# Designing a minibinder for a YecA family protein

The target is a YecA family protein from Methylothermaceae.

Target sequence: MTKADAYTEFDAALAAAGRPCSAAEAHGLWSGLLCGDVNVPADRAIAALDDEPAVEAGVAGRLRPLFAATRKALEDDSLGFQPLLPDDETPLPDRAQALAQWCQGFLYGLGLSGRQSWPAQIQEILRDFQAIAQLNPDAEGEEDERAFAELVEYLRVGTQLIFAEGLLEDEREAGNES

Starting binder sequence: MSFREIRKELLERMLERLKDKLEKETDPEEKERIKKLIEAIEEFLENPDRFGVVLKEYIAILMEEIRRRRR

A model of the two together, with the target as the first chain:
Amino acid sequence: MTKADAYTEFDAALAAAGRPCSAAEAHGLWSGLLCGDVNVPADRAIAALDDEPAVEAGVAGRLRPLFAATRKALEDDSLGFQPLLPDDETPLPDRAQALAQWCQGFLYGLGLSGRQSWPAQIQEILRDFQAIAQLNPDAEGEEDERAFAELVEYLRVGTQLIFAEGLLEDEREAGNES
Amino acid sequence: MSFREIRKELLERMLERLKDKLEKETDPEEKERIKKLIEAIEEFLENPDRFGVVLKEYIAILMEEIRRRRR
């Protein structure tokens, strides 16, 4: 399945599930939630997409595999996690909007995770995510095309660093239980 | 915010993070790598066309940080 197919499939699954968010926003939200709580149940993650606990079993069935894939990508030692965004054939303004939506979702999902403190380095990365969440989608030209690709790469690596920090803290807490 | 404004803010925060990292770093080879990146960022704040070069090097530092956390 190509990247373009994955975005379209995710977006269609959300629409079929009655969720008003875009694929970018949903993937961002799940990524943020997982960074703060890797063990979050799929049904909680699905319910978080529209702040309403109205998840019918058949509706959730299409979304659970997508959540499982998101968790697996973050957990995989290959560091193969990718933000889910429209492909390069999508007009730049729409890609820029999706980039902002991904970050907006990420920050919201991280807040829902309940983790309240992060090391200073992570806090600075989150401020960068906050800036990208405010991106104006009026974008054009080769310079903005390059900037889009650069920021996507930053999100890819920044998210994985935040995830790794969350796992490390969980290990420290588990080691102290005895 | 435009892409240009966001890139500038990221560079400014990268600069502050790298200056802090430099002060705490003890490995001479790593100190030199960080120092050169700081100098590049200070030059590139006047020439945003070079943002991608700076970002690539900064990402390499972050990848090392990820690997360290996963050990």
């Amino acid at each position: 399945m190509t990247k373009a197919d994955a975005y379209t499939e995710f977006d269609a699954a959300l629409a079929a599930a009655g969720r008003p968010c875009s694929a970018a926003e949903a993937h961002g939200l799940w990524s943020g939630l997982l960074c703060g709580d890797v063990n979050v149940p799929a049904d909680r993650a699905i319910a978080a997409l529209d702040d309403e606990p109205a998840v019918e079993a058949g509706v959730a069935g299409r979304l659970r595999p997508l959540f499982a894939a998101t968790r697996k990508a973050l957990e995989d030692d290959s560091l193969g996690f990718q933000p889910l965004l429209p492909d390069d054939e999508t007009p730049l303004p729409d890609r820029a909007q999706a980039l902002a939506q991904w970050c907006q979702g990420f920050l919201y999902g991280l807040g829902l995770s309940g983790r309240q403190s992060w090391p200073a380095q992570i806090q600075e990365i989150l401020r960068d995510f906050q800036a990208i969440a405010q991106l104006n989608p009026d974008a054009e030209g080769e310079e903005d095309e390059r900037a889009f690709a650069e920021l996507v790469e930053y999100l890819r690596v920044g998210t994985q660093l935040i995830f790794a920090e969350g796992l490390l803290e969980d290990e420290r807490e588990a080691g102290n239980e005895s | 915010m435009s892409f240009r404004e966001i890139r500038k803010e990221l560079l400014e925060r990268m600069l502050e993070r790298l200056k802090d990292k430099l002060e705490k770093e003890t490995d001479p080879e790593e100190k030199e790598r960080i120092k050169k990146l700081i100098e590049a960022i200070e030059e590139f704040l006047e020439n945003p066309d070079r943002f991608g070069v700076v970002l690539k090097e900064y990402i390499a530092i972050l990848m090392e940080e990820i690997r360290r956390r996963r050990r």

All structures and outcomes here are computed predictions, and none has been tested experimentally.

## Trial 1

Binder Phe3 nestles among target residues including Leu135, Phe148 and Leu151. Binder Leu55 touches the target's Glu150 and Tyr154, and binder Leu62 its Val157. Do F3Y, L55N and L62F together strengthen binding over the starting sequence?

Prediction: No, binding weakens greatly, and the binder cannot be placed reliably. Adding polar groups at greasy contacts may be costly, but no single mutation can be blamed.

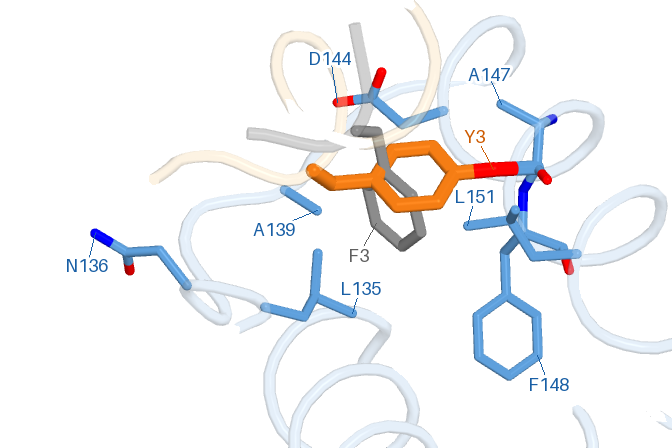
F3Y near target Leu135, Phe148 and Leu151, with the old side chain gray, the new one orange and target residues blue. Here and below, any dashes link polar atoms that lie close in one sampled model; the discussion ignores those that don't recur across predictions.

## Trial 2

Binder Arg69 forms a salt bridge with target Glu165, hydrogen-bonds to Gln121 and lies against Leu161, Ala164 and Leu168. If R69E were adopted, would it be worth keeping?

Prediction: No, binding declines sharply. The binder shifts, and Glu69 retains only the hydrogen bond. A shorter, negative side chain probably suits the surroundings of target Glu165 poorly.

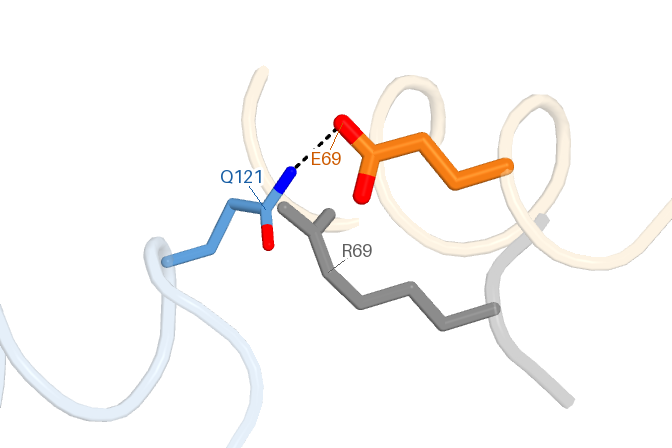
R69E beside target Gln121, with the old binder laid onto the new pose.

## Trial 3

Binder Ile59, in helix 3, rests on target Glu153 and Val157. If we introduced I59M, should we expect improvement?

Prediction: No, expect a decline. Methionine additionally reaches target Tyr154, but binder Tyr58 loses that residue, and binder Ile66 and Arg69 also lose contacts. The longer side chain may unsettle the helix's fit.

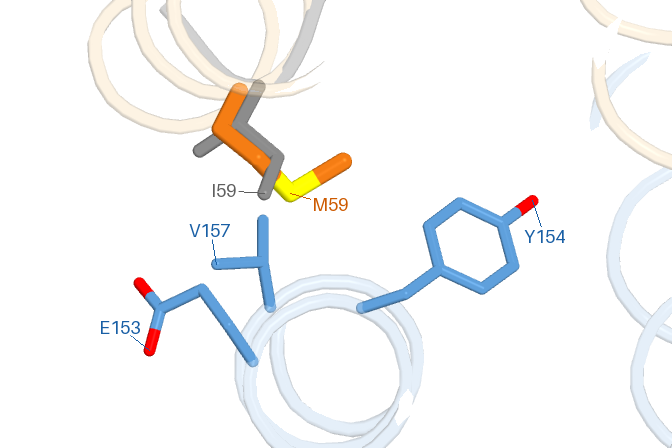
I59M with target Glu153, Tyr154 and Val157.

## Trial 4

Binder Arg13, in helix 1, lies against target Arg127 and forms a salt bridge with Asp128. Does R13A bring stronger binding than the parent sequence?

Prediction: Yes, stronger binding results, and R13A is carried forward. Alanine makes no lasting contact, but the binder shifts: its Leu10 reaches target Ile132 and its Lys21 pairs with target Glu124. Removing a bulky side chain may allow a better overall fit, outweighing the lost salt bridge.

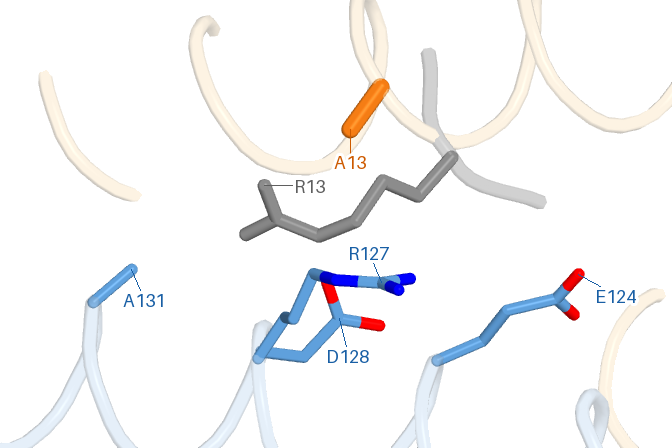
R13A near target Glu124, Arg127, Asp128 and Ala131.

## Trial 5

Binder Ile66, in helix 3, now touches target Gln121 and Leu161. Would I66L be worth adopting?

Prediction: Yes, binding improves, and I66L joins the parent sequence. Leucine holds both contacts and adds target Pro119 and Glu165. Branching farther from the backbone probably lets it cover this patch better.

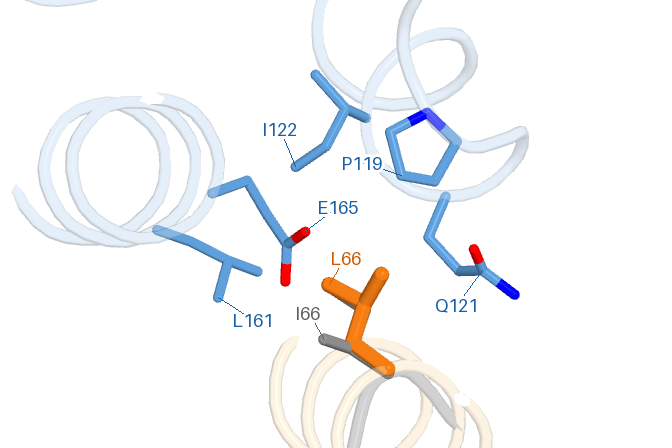
I66L among target Pro119, Gln121, Ile122, Leu161 and Glu165.

## Trial 6

Binder Leu55, in helix 3, sits against target Glu150 and Tyr154. With L55M, should we expect a better binder?

Prediction: No, expect a steep decline. Methionine touches the same residues, so its own contacts do not explain the result. Losses elsewhere may matter: binder Gly52 no longer bonds to target Glu150, and binder Lys21 and Tyr58 release target Glu124.

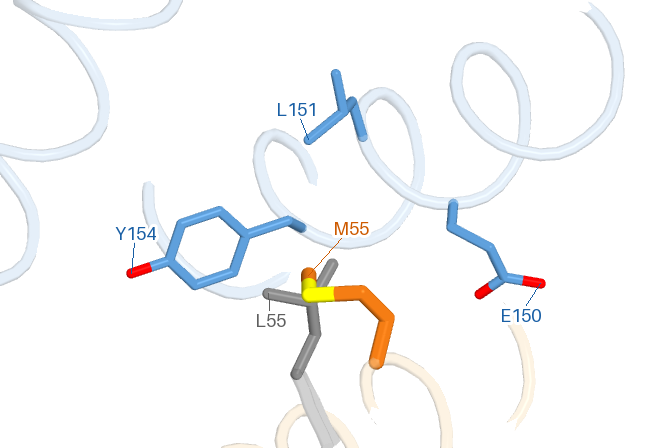
L55M beside target Glu150, Leu151 and Tyr154.

## Trial 7

Binder Leu62, in helix 3, now rests on target Gln121 and Ile125. Does L62K strengthen binding?

Prediction: No, binding weakens. Lysine keeps both contacts, bonds to the backbone of target Gln121 and pairs with Glu124, while binder Tyr58 loses its hydrogen bond to that glutamate. The new charge may compete for an already occupied partner.

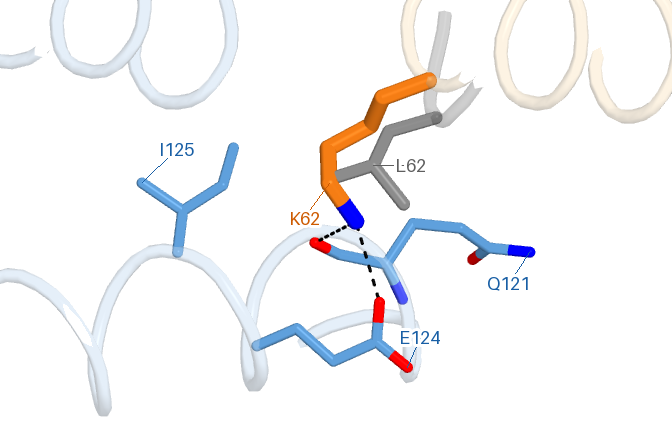
L62K with target Gln121, Glu124 and Ile125.

## Trial 8

Binder Arg69, near the end of helix 3, now leans on target Pro119. If R69V were adopted, would it be worth keeping?

Prediction: No, binding declines. Valine has no consistent contact with the target. Together with R69E, this suggests that the position benefits from arginine's reach and perhaps its charge.

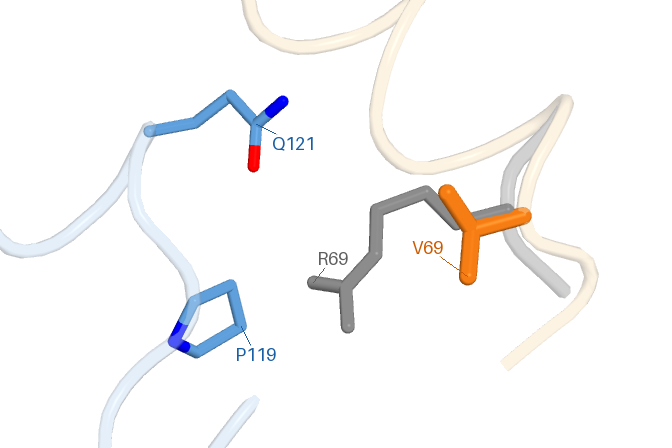
R69V near target Pro119 and Gln121.

## Trial 9

Binder Leu62 still contacts target Gln121 and Ile125. If we introduced L62Y, should the binder improve?

Prediction: No, expect a large decline. Tyrosine touches target Gln121 and hydrogen-bonds to Glu124 but leaves Ile125, and binder Lys21 and Tyr58 both lose Glu124. As with lysine, a longer, polar-tipped side chain seems to disrupt existing pairings.

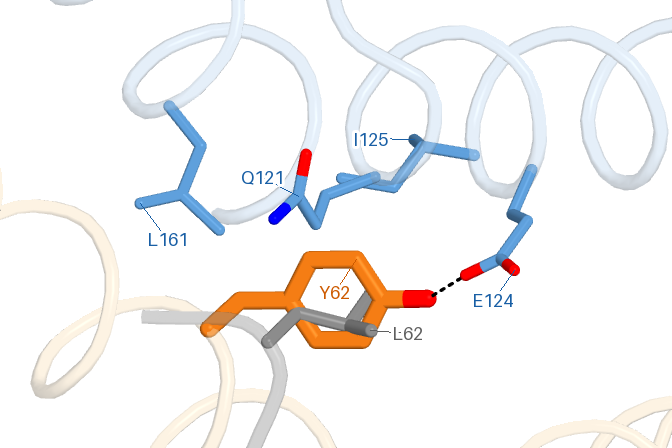
L62Y among target Gln121, Glu124, Ile125 and Leu161.

## Trial 10

In binder helix 1, Ile6 touches target Ile132, Leu10 touches target Asp128 and Ile132, and Arg17 pairs with target Asp128 near Glu124 and Arg127. Do I6L, L10Y and R17H bring stronger binding?

Prediction: No, binding weakens greatly, with no dependable binding position. Tyrosine may crowd the interface, and mostly neutral histidine is a poor salt-bridge partner, but their effects cannot be separated.

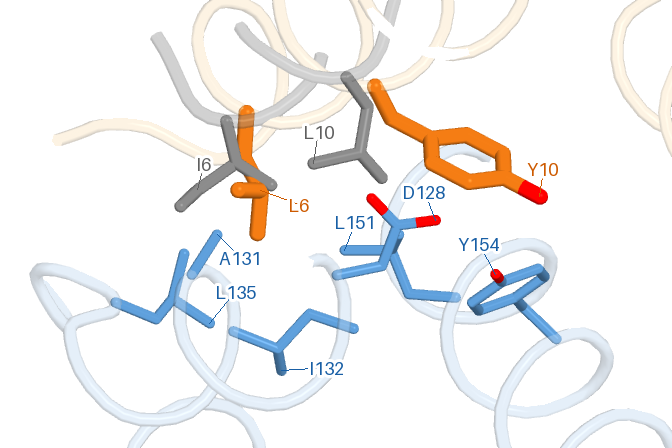
I6L and L10Y near target Asp128, Ile132, Leu135 and Tyr154.

## Trial 11

Binder Arg4 pairs with target Glu143. Binder Leu10 contacts the target's Asp128 and Ile132, and binder Leu55 its Glu150 and Tyr154. Would R4K, L10V and L55F be worth adopting together?

Prediction: No, binding declines severely. The binder shifts, Lys4 loses the salt bridge and Val10 misses target Ile132, while Phe55 keeps both partners. Shorter reach in helix 1 is a plausible but unproven cause.

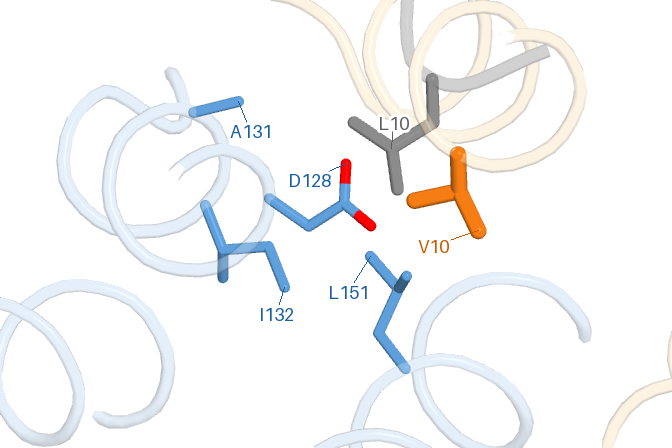
L10V near target Asp128, Ala131, Ile132 and Leu151.

## Trial 12

Binder Phe3 fills a largely hydrophobic target pocket that includes Ala96, Leu99 and Phe148. Binder Leu10 and Leu62 touch target Ile132 and Ile125, respectively. With F3R, L10Y and L62R, should we expect improvement?

Prediction: No, expect a major decline, with no credible docking arrangement. Burying charge in the pocket is probably costly, though any of the three mutations could contribute.

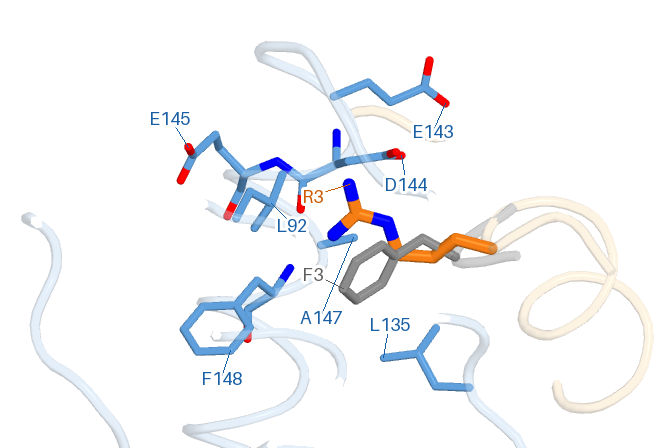
F3R near target Leu135, Asp144 and Phe148, with the variant laid onto the earlier design's pose.

## Trial 13

Binder Ile6 touches target Ile132, binder Ile41 in helix 2 has no regular target contact, and binder Glu65 hydrogen-bonds to target Gln121. Do I6V, I41T and E65Q strengthen binding?

Prediction: Yes, stronger binding results, and all three are retained. Val6 touches target Ile132 and Leu135, Thr41 stays out of the interface, and Gln65 preserves the hydrogen bond. A snugger fit or less negative charge near an acidic target could help, but the credit cannot be divided.

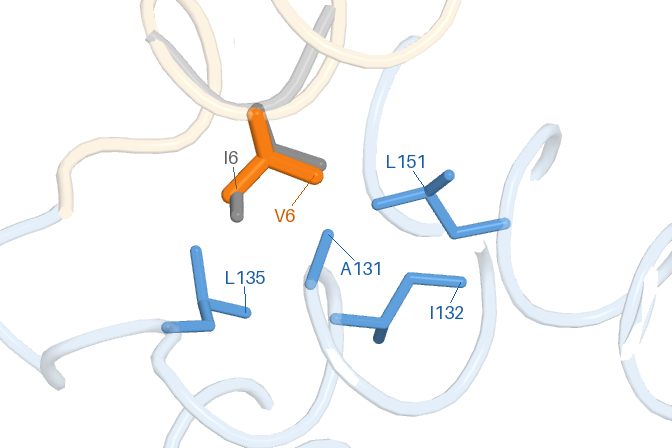
I6V with target Ala131, Ile132, Leu135 and Leu151.

## Trial 14

Binder Ser2, in the opening loop, grazes target Leu135 and Asn136. Binder Val6 contacts the target's Ile132 and Leu135, and binder Leu62 its Gln121 and Ile125. Would S2L, V6T and L62H be worth keeping?

Prediction: No, binding declines drastically, and the binder's placement becomes uncertain. Threonine and histidine bring polarity to hydrophobic contacts, a possible cause, though S2L may also contribute.

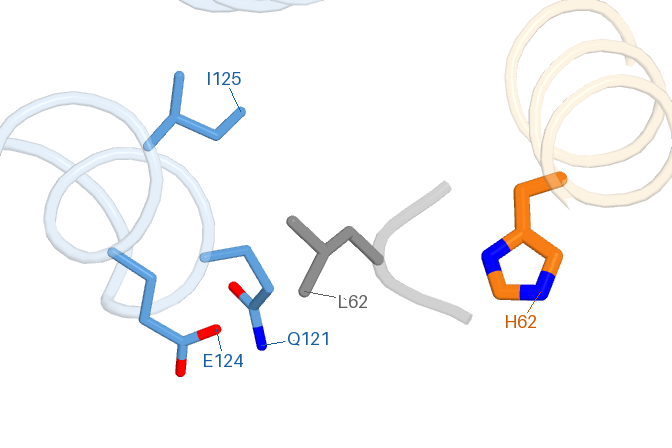
L62H near target Gln121, Glu124 and Ile125, with the variant laid onto the earlier design's pose.

## Trial 15

Binder Phe3 occupies its pocket, the backbone of binder Gly52 bonds to target Glu150, and binder Leu55 touches target Tyr154. If we introduced F3L, G52L and L55M, should we expect improvement?

Prediction: No, expect no meaningful change, so the parent sequence stays. Leu3 touches less of the pocket, while Leu52 lies against target Glu150 and Glu153, and Met55 against target Glu153, Tyr154 and Val157. Gains may offset losses. Since L55M alone fared badly, its effect appears to depend on context.

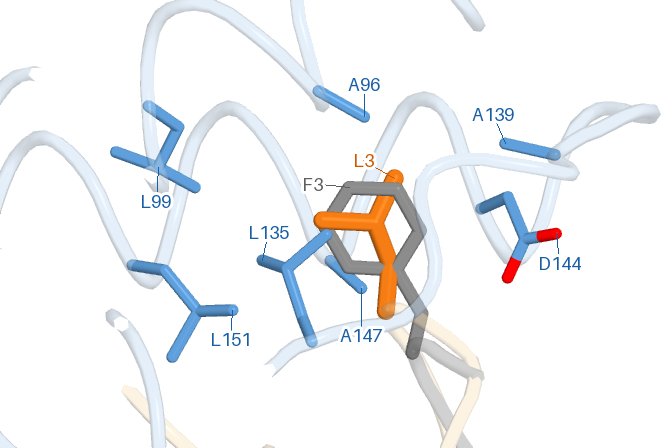
F3L among target Ala96, Leu99, Leu135, Ala147 and Leu151.

## What this target wants

The best design comes from trial 13. It carries I6V, R13A, I41T, E65Q and I66L, and is predicted to bind far better than the starting sequence.

Final binder sequence: MSFREVRKELLEAMLERLKDKLEKETDPEEKERIKKLIEATEEFLENPDRFGVVLKEYIAILMEQLRRRRR

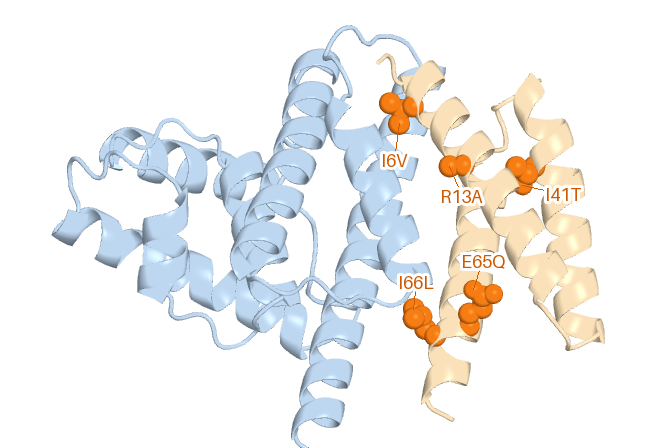
The whole final complex, with the target pale blue, the binder pale orange and side chains that differ from the start as orange spheres.

In binder helix 1, the predictions favor hydrophobic side chains: Phe3 in the pocket around target Phe148, and Val6 and Leu10 against target Ile132. Positive residues flank them, with binder Arg4 and Arg7 meeting target Glu143, binder Arg17 meeting target Asp128, and binder Lys21 meeting target Glu124. Small alanine is preferred to arginine at binder position 13.

In binder helix 3, they favor Leu55 and Ile59 against target Tyr154, Leu62 against target Ile125, Leu66 by target Pro119, and a long, positive Arg69 near target Glu165. Binder Tyr58 and Gln65 supply hydrogen bonds to target Glu124 and Gln121, respectively.

The predictions discourage lysine or tyrosine at binder position 62, glutamate or valine at 69, and lone methionine substitutions at 55 or 59. More tentatively, they disfavor polar groups at binder positions 3, 6 and 10, which were tried only in combinations. A new contact is not enough in itself, especially if it displaces those around target Glu124.